# Fitting an antibody to an Mrr domain

How can an antibody grip a surface where acidic side chains lie among hydrophobic patches and an arginine? Burying hydrophobic groups pays, but burying a charge without a partner costs. This is the problem posed by a type IV restriction endonuclease Mrr domain-containing protein from Rhodocyclaceae.

Target sequence: MLQDVERVWVVQCKSTGHFLSAELHMVRSLRLAGRAPDLECAIETGRIHFDQDFEVFSFFEPPDRVESVSHAKHF

Starting antibody Fv: VH: EVQLQQSGAELVKPGASVKLSCKASGYTFTYHDMHWVKQRPGQGLEWIGLIYVWDGETYYNEKFKTRATLTVDKSSSTAYMQLSSLTSEDSAVYYCARRGSSYPKRGFAVWGTGTTVTVSS VL: QIVLTQSPALMAASPGEKVTITCSVSSSISTSRLHWYQQKSETSPKPWIYGASTLASGVPIRFSGSGSGTSYSLTISSLEAEDAATYYCQQNRSFPWTFGGGTKLEIK

All structures and outcomes here are predicted by computation, and none has been tested experimentally. Numbering runs sequentially along each chain. Each design mutates the baseline, the best design so far.

## The heavy-chain loops and CDR-L3

Problem: What do heavy-chain E57D+S101Q do in CDR-H2 and CDR-H3?

Solution: Predicted binding is much weaker, and no reliable pose emerges. Originally, E57 forms a salt bridge with target R7 and S101 hydrogen-bonds to target E40. Shortening one side chain and lengthening the other may misalign both.

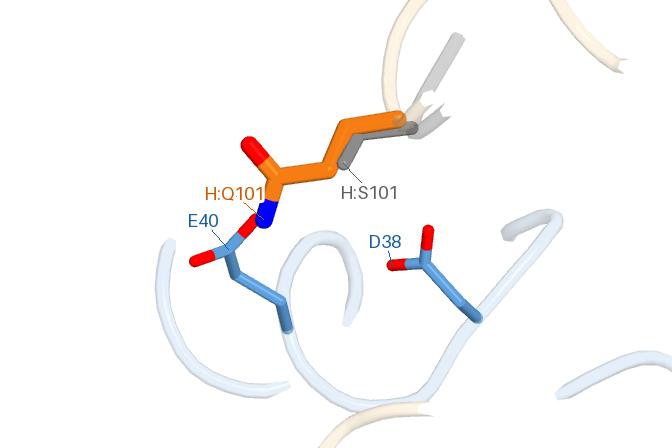
Heavy-chain S101Q on the baseline pose near target D38 and E40, with the old side chain gray, the new orange and target residues blue. In every panel, a dashed line is a polar contact in that particular model; a bond that most other predictions lack is treated as absent in the text.

Problem: How does CDR-L3 take light-chain F95H+P96L?

Solution: The modelled interaction is essentially unchanged. H95 trades a backbone hydrogen bond with target Q3 for bonding to V5's backbone and packing against V5 and F60. Position 96 makes no lasting contact either way. Losses elsewhere, including heavy-chain E57's salt bridge, may offset the gains.

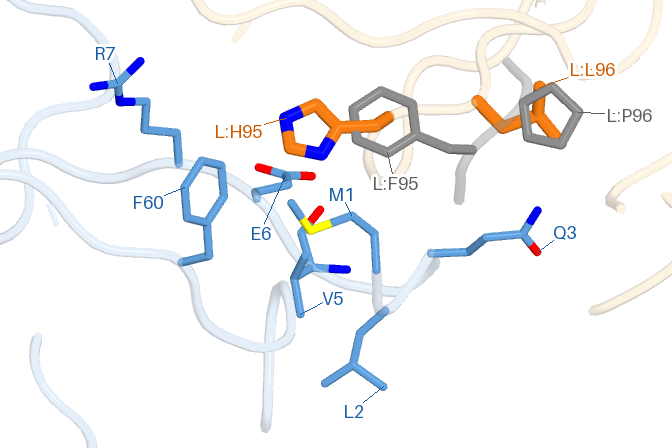
Light-chain F95H+P96L near target Q3, V5 and F60.

Problem: What follows from heavy-chain Y31D+Y52G in CDR-H1 and CDR-H2?

Solution: The pair is computed to be highly unfavorable, with no dependable pose. Y31 covered target L39, E40 and I43, while Y52 covered R7 and W9. Both rings disappear, and aspartate may also repel target E40.

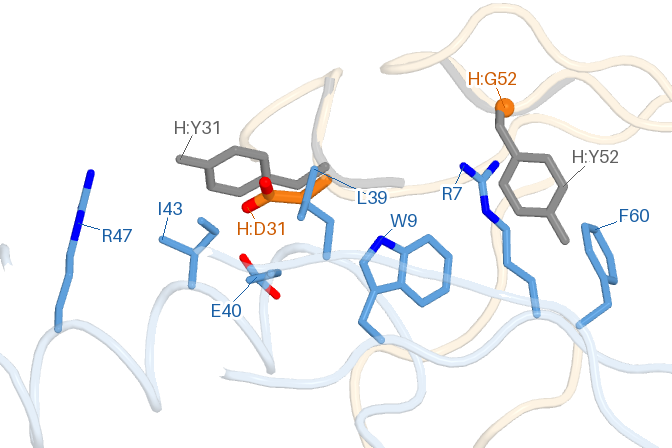
Heavy-chain Y31D+Y52G on the baseline pose near target R7, W9, L39 and E40.

## CDR-H2 and the neighboring loops

Problem: What happens with heavy-chain W54Y+E57I, both in CDR-H2?

Solution: The modelled interaction gets much stronger, and this becomes the baseline. Y54 keeps tryptophan's contact with target L39, while I57 gives up the R7 salt bridge to pack against target F60. Heavy-chain Y52 also reaches F60, and Y31 gains a backbone hydrogen bond with target L39, though heavy-chain R106 loses its polar contacts. Better hydrophobic burial plausibly explains the gain, but neither mutation is isolated.

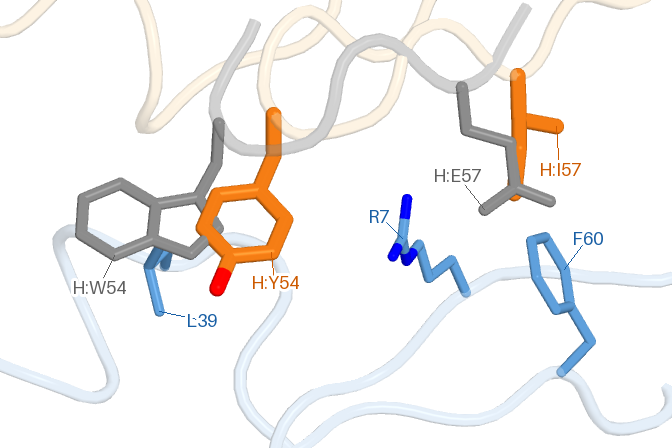
Heavy-chain W54Y+E57I near target R7, L39 and F60.

Problem: How do heavy-chain I57N+G100F fare in CDR-H2 and CDR-H3?

Solution: The calculation strongly disfavors them. Polar N57 loses the packing on target F60 and only grazes R7. F100, like glycine, scarcely reaches target D38, so its bulk apparently buys nothing.

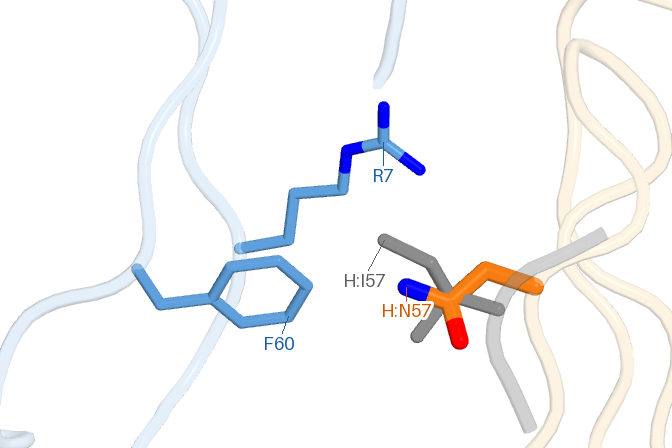
Heavy-chain I57N near target R7 and F60.

Problem: What about heavy-chain Y31F+S101Y in CDR-H1 and CDR-H3?

Solution: Predicted binding is far weaker. F31 keeps tyrosine's contacts and adds target I43. Y101, however, merely brushes the surface where serine hydrogen-bonded to target D38 and E40, making it the likelier cause.

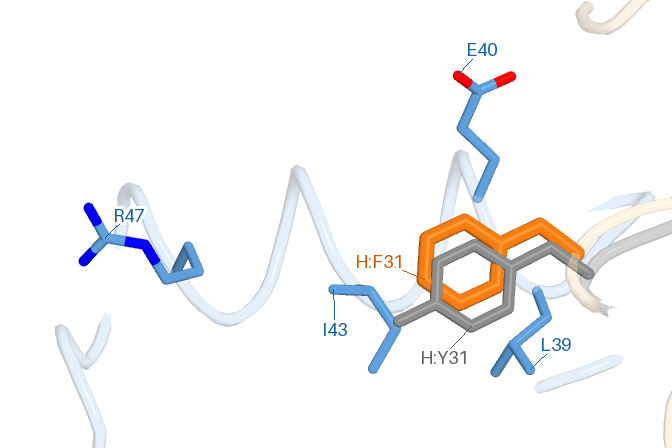
Heavy-chain Y31F near target L39, E40 and I43.

Problem: What comes of heavy-chain Y59L+S101M in CDR-H2 and CDR-H3?

Solution: The modelled interaction gets weaker. L59 touches target L2 instead of V5 and F60, and heavy-chain I57 also loses F60. M101 rests against target E40 but cannot replace serine's hydrogen bonds. Both changes probably cost something.

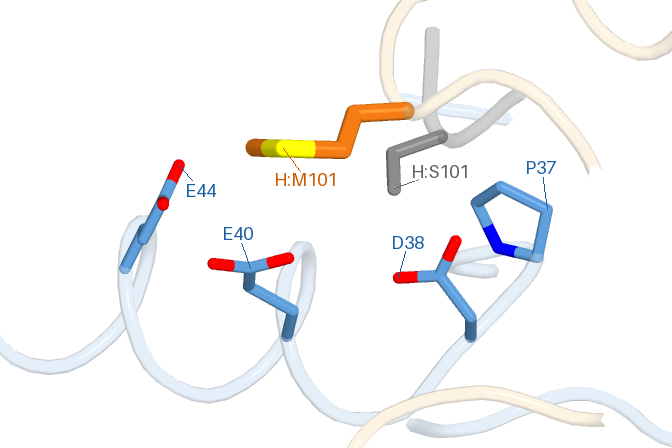
Heavy-chain S101M near target D38 and E40.

Problem: And heavy-chain S101M with light-chain S94T in CDR-L3?

Solution: This combination is computed to be very unfavorable. M101 has no stable contact here, and T94 swaps a hydrogen bond to target D4 for packing on L2. Three target carboxylates lose serine partners, a plausible reason for the drop.

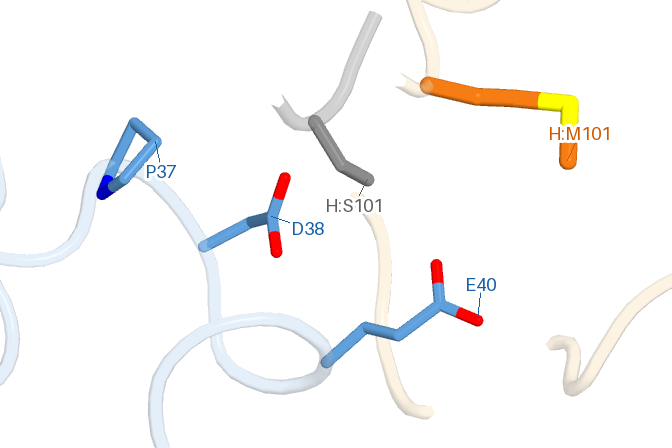
Heavy-chain S101M near target P37, D38 and E40.

Problem: What do heavy-chain Y52M+S101P do in CDR-H2 and CDR-H3?

Solution: Predicted binding falls sharply, leaving the pose uncertain. Methionine lacks the flat ring that lay against target R7, W9 and F60. Proline has no hydroxyl for target D38 and E40, and may distort the loop.

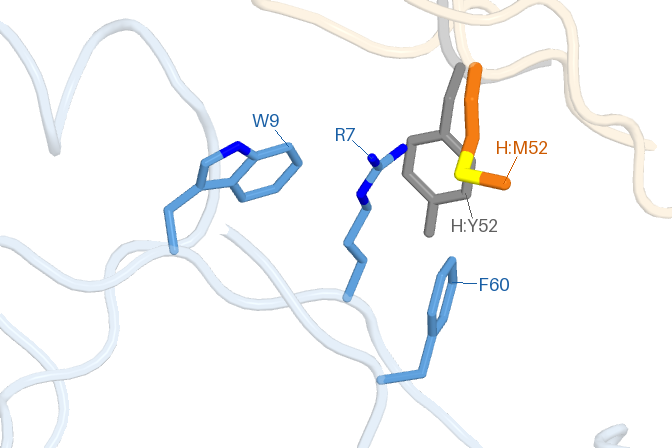
Heavy-chain Y52M on the baseline pose near target R7, W9 and F60.

## CDR-L1 and the heavy-chain loops

Problem: How does CDR-L1 respond to light-chain S30R+R33Y?

Solution: Predicted binding is stronger, and both mutations join the baseline. R33 formed salt bridges with target E6 and D64. Now Y33 packs against and hydrogen-bonds to E6, while R30 pairs with D64, which serine hardly reached. Giving each acid its own partner may help. Heavy-chain R106 also regains its bonds to target P37 and D38, though heavy-chain H32 and R99 each lose a hydrogen bond.

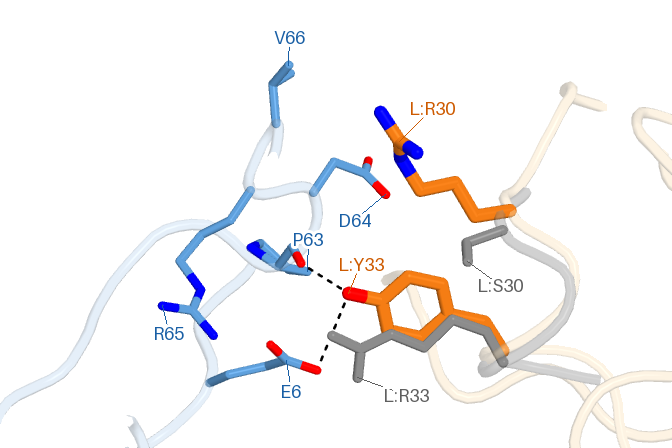
Light-chain S30R+R33Y near target E6 and D64.

Problem: What happens with heavy-chain P104D in CDR-H3 and light-chain R30S?

Solution: Predicted binding stays about level, so the baseline stands. Position 104 makes no steady contact before or after, and S30 gives up the salt bridge to target D64. That bridge seems dispensable, hinting that light-chain Y33 matters more, although P104D could mask a loss.

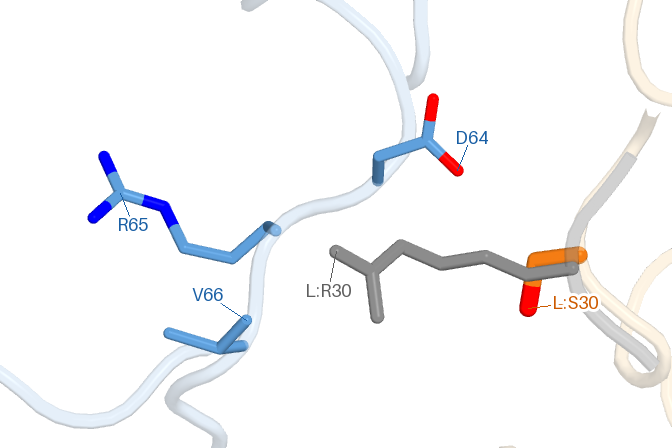
Light-chain R30S near target D64.

Problem: How do heavy-chain Y52R and light-chain Y33S fare together?

Solution: The calculation heavily disfavors them and finds no convincing pose. Arginine puts positive charge where Y52 lay against target R7 and F60, while serine is probably too short to replace Y33 at target E6.

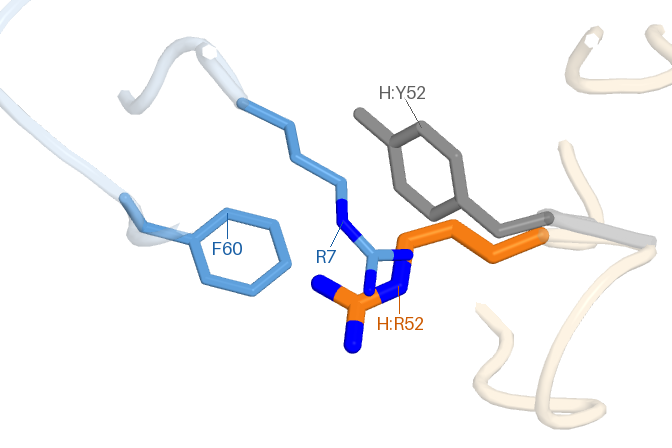
Heavy-chain Y52R on the baseline pose near target R7 and F60.

Problem: What about heavy-chain G100D in CDR-H3 with light-chain Y33Q?

Solution: The modelled interaction gets much weaker. Q33 leaves target E6 and hydrogen-bonds to D64 instead. D100 hardly contacts target D38 but brings a like charge near it. Lost ring packing, repulsion or a stiffer loop could each contribute.

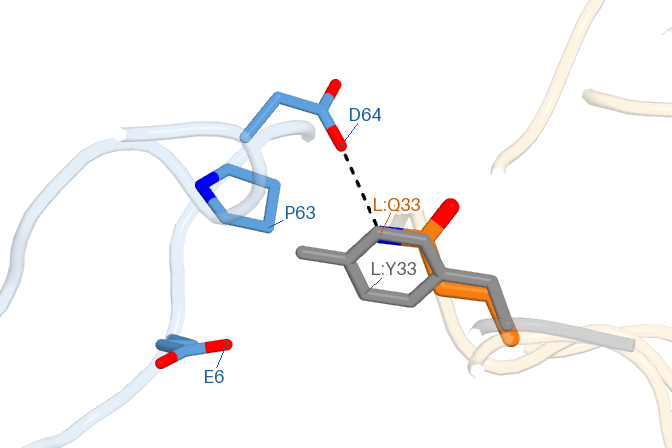
Light-chain Y33Q near target E6 and D64.

## Aromatic positions and their surroundings

Problem: What do heavy-chain Y54H+R106Y do in CDR-H2 and CDR-H3?

Solution: They are computed to be unfavorable. Smaller H54 only skims target L39, where tyrosine packed against W9 and L39. Y106 keeps neither arginine's contacts with target P37 nor its D38 salt bridge. Either loss could be responsible.

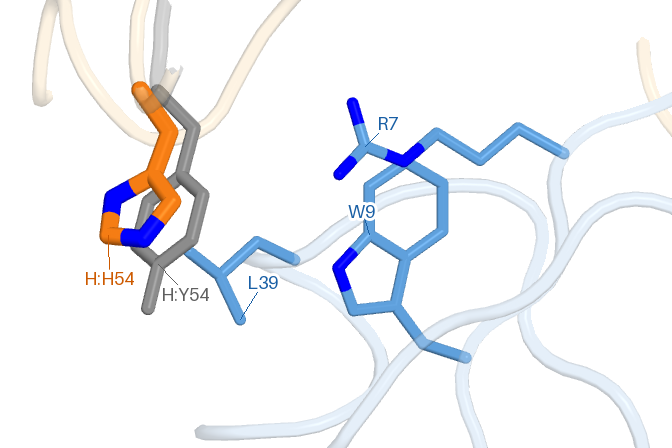
Heavy-chain Y54H near target W9 and L39.

Problem: What follows from heavy-chain Y52Q with light-chain Y33S?

Solution: Predicted binding is far weaker, without a trustworthy pose. Glutamine is neutral, so repulsion from target R7 cannot be the shared explanation for this and the Y52R design. Losing the rings at target F60 and E6 fits both.

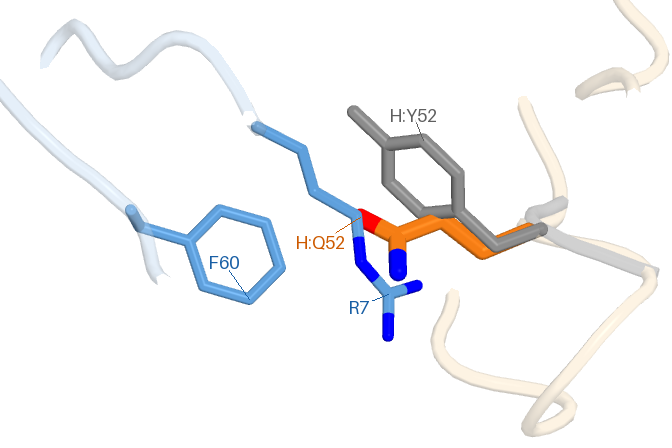
Heavy-chain Y52Q on the baseline pose near target R7 and F60.

Problem: How does CDR-H2 take heavy-chain Y52H+D55V?

Solution: The pair is strongly disfavored by the calculation, and the pose is unresolved. Histidine offers target R7 and F60 a smaller, more polar ring, while valine removes D55's salt bridge. R7 may thus lose two partners at once.

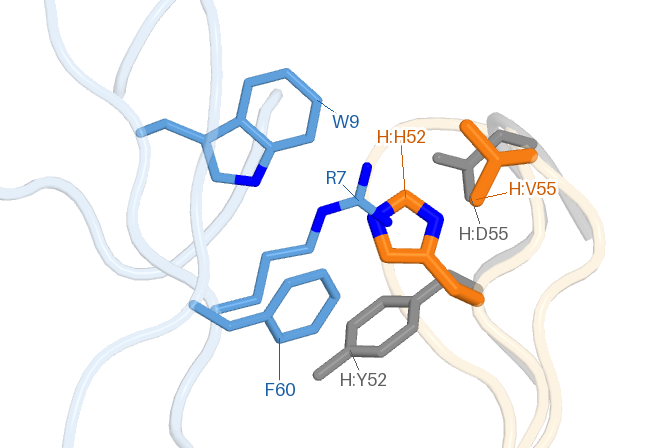
Heavy-chain Y52H+D55V on the baseline pose near target R7, W9 and F60.

Problem: What comes of heavy-chain Y103S in CDR-H3 with light-chain R30K?

Solution: The modelled interaction weakens. S103 loses tyrosine's packing on target A36, P37 and H74. K30 still touches target D64 but forms its salt bridge with E67. Since position 30 earlier seemed tolerant, the missing ring is the likelier cause.

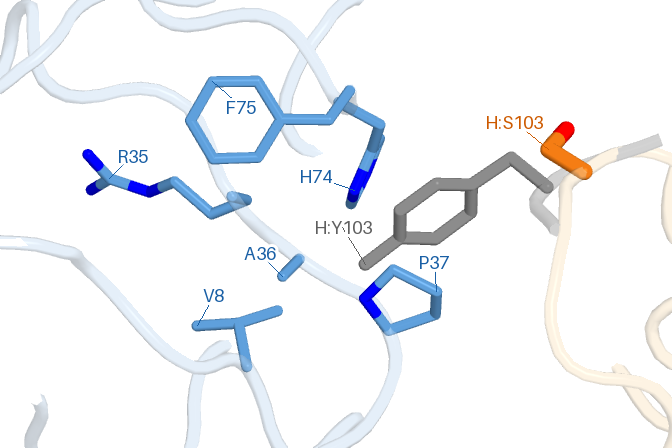
Heavy-chain Y103S near target A36, P37 and H74.

Problem: What happens with heavy-chain Y52E+Y54M in CDR-H2?

Solution: Predicted binding is much weaker, and no pose is well supported. Glutamate could in principle pair with target R7, but that apparently cannot make up for removing the rings that covered target W9, L39 and F60.

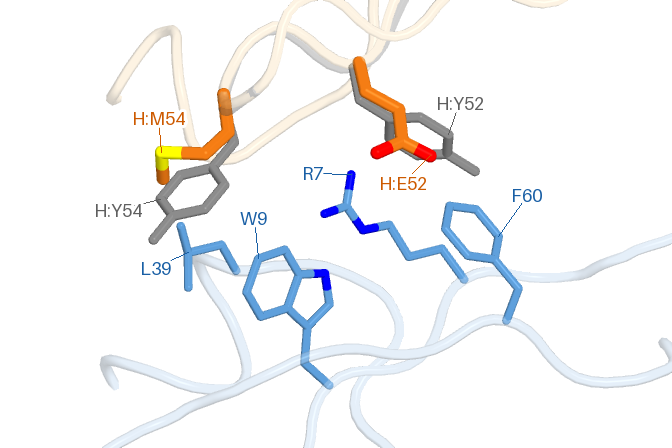
Heavy-chain Y52E+Y54M on the baseline pose near target R7, W9, L39 and F60.

## What the target wants

The best design carries heavy-chain W54Y+E57I and light-chain S30R+R33Y. Its interface is modelled with confidence, and its predicted binding is much stronger than at the start.

Its sequence: VH: EVQLQQSGAELVKPGASVKLSCKASGYTFTYHDMHWVKQRPGQGLEWIGLIYVYDGITYYNEKFKTRATLTVDKSSSTAYMQLSSLTSEDSAVYYCARRGSSYPKRGFAVWGTGTTVTVSS VL: QIVLTQSPALMAASPGEKVTITCSVSSSIRTSYLHWYQQKSETSPKPWIYGASTLASGVPIRFSGSGSGTSYSLTISSLEAEDAATYYCQQNRSFPWTFGGGTKLEIK

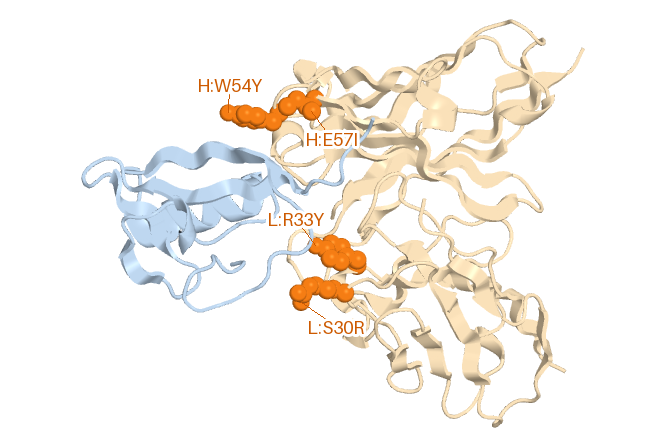
The whole final complex, with the target pale blue, the antibody pale orange and the mutated side chains as orange spheres.

The predictions favor hydrophobic cover over target W9, L39 and F60, supplied by heavy-chain Y31, Y52, Y54, I57 and Y59, with heavy-chain D55 pairing with target R7. Every design replacing Y52 loses its pose, though each also carries a second mutation.

Around target P37, D38 and E40, they favor a small hydroxyl at heavy-chain 101, an aromatic ring at 103 and arginine at 106. On the light chain, they favor Y33 against target E6 and S94 beside target D4, where R93 also forms a salt bridge throughout the best design's acidic patch of D4 and D64. Light-chain positions 30, 95 and 96 and heavy-chain 104 appear more forgiving.

The calculations argue against removing the interface rings of the heavy chain, enlarging heavy-chain G100 or S101, and putting a polar side chain at heavy-chain 57. Because all mutations come in pairs, these preferences remain inferences.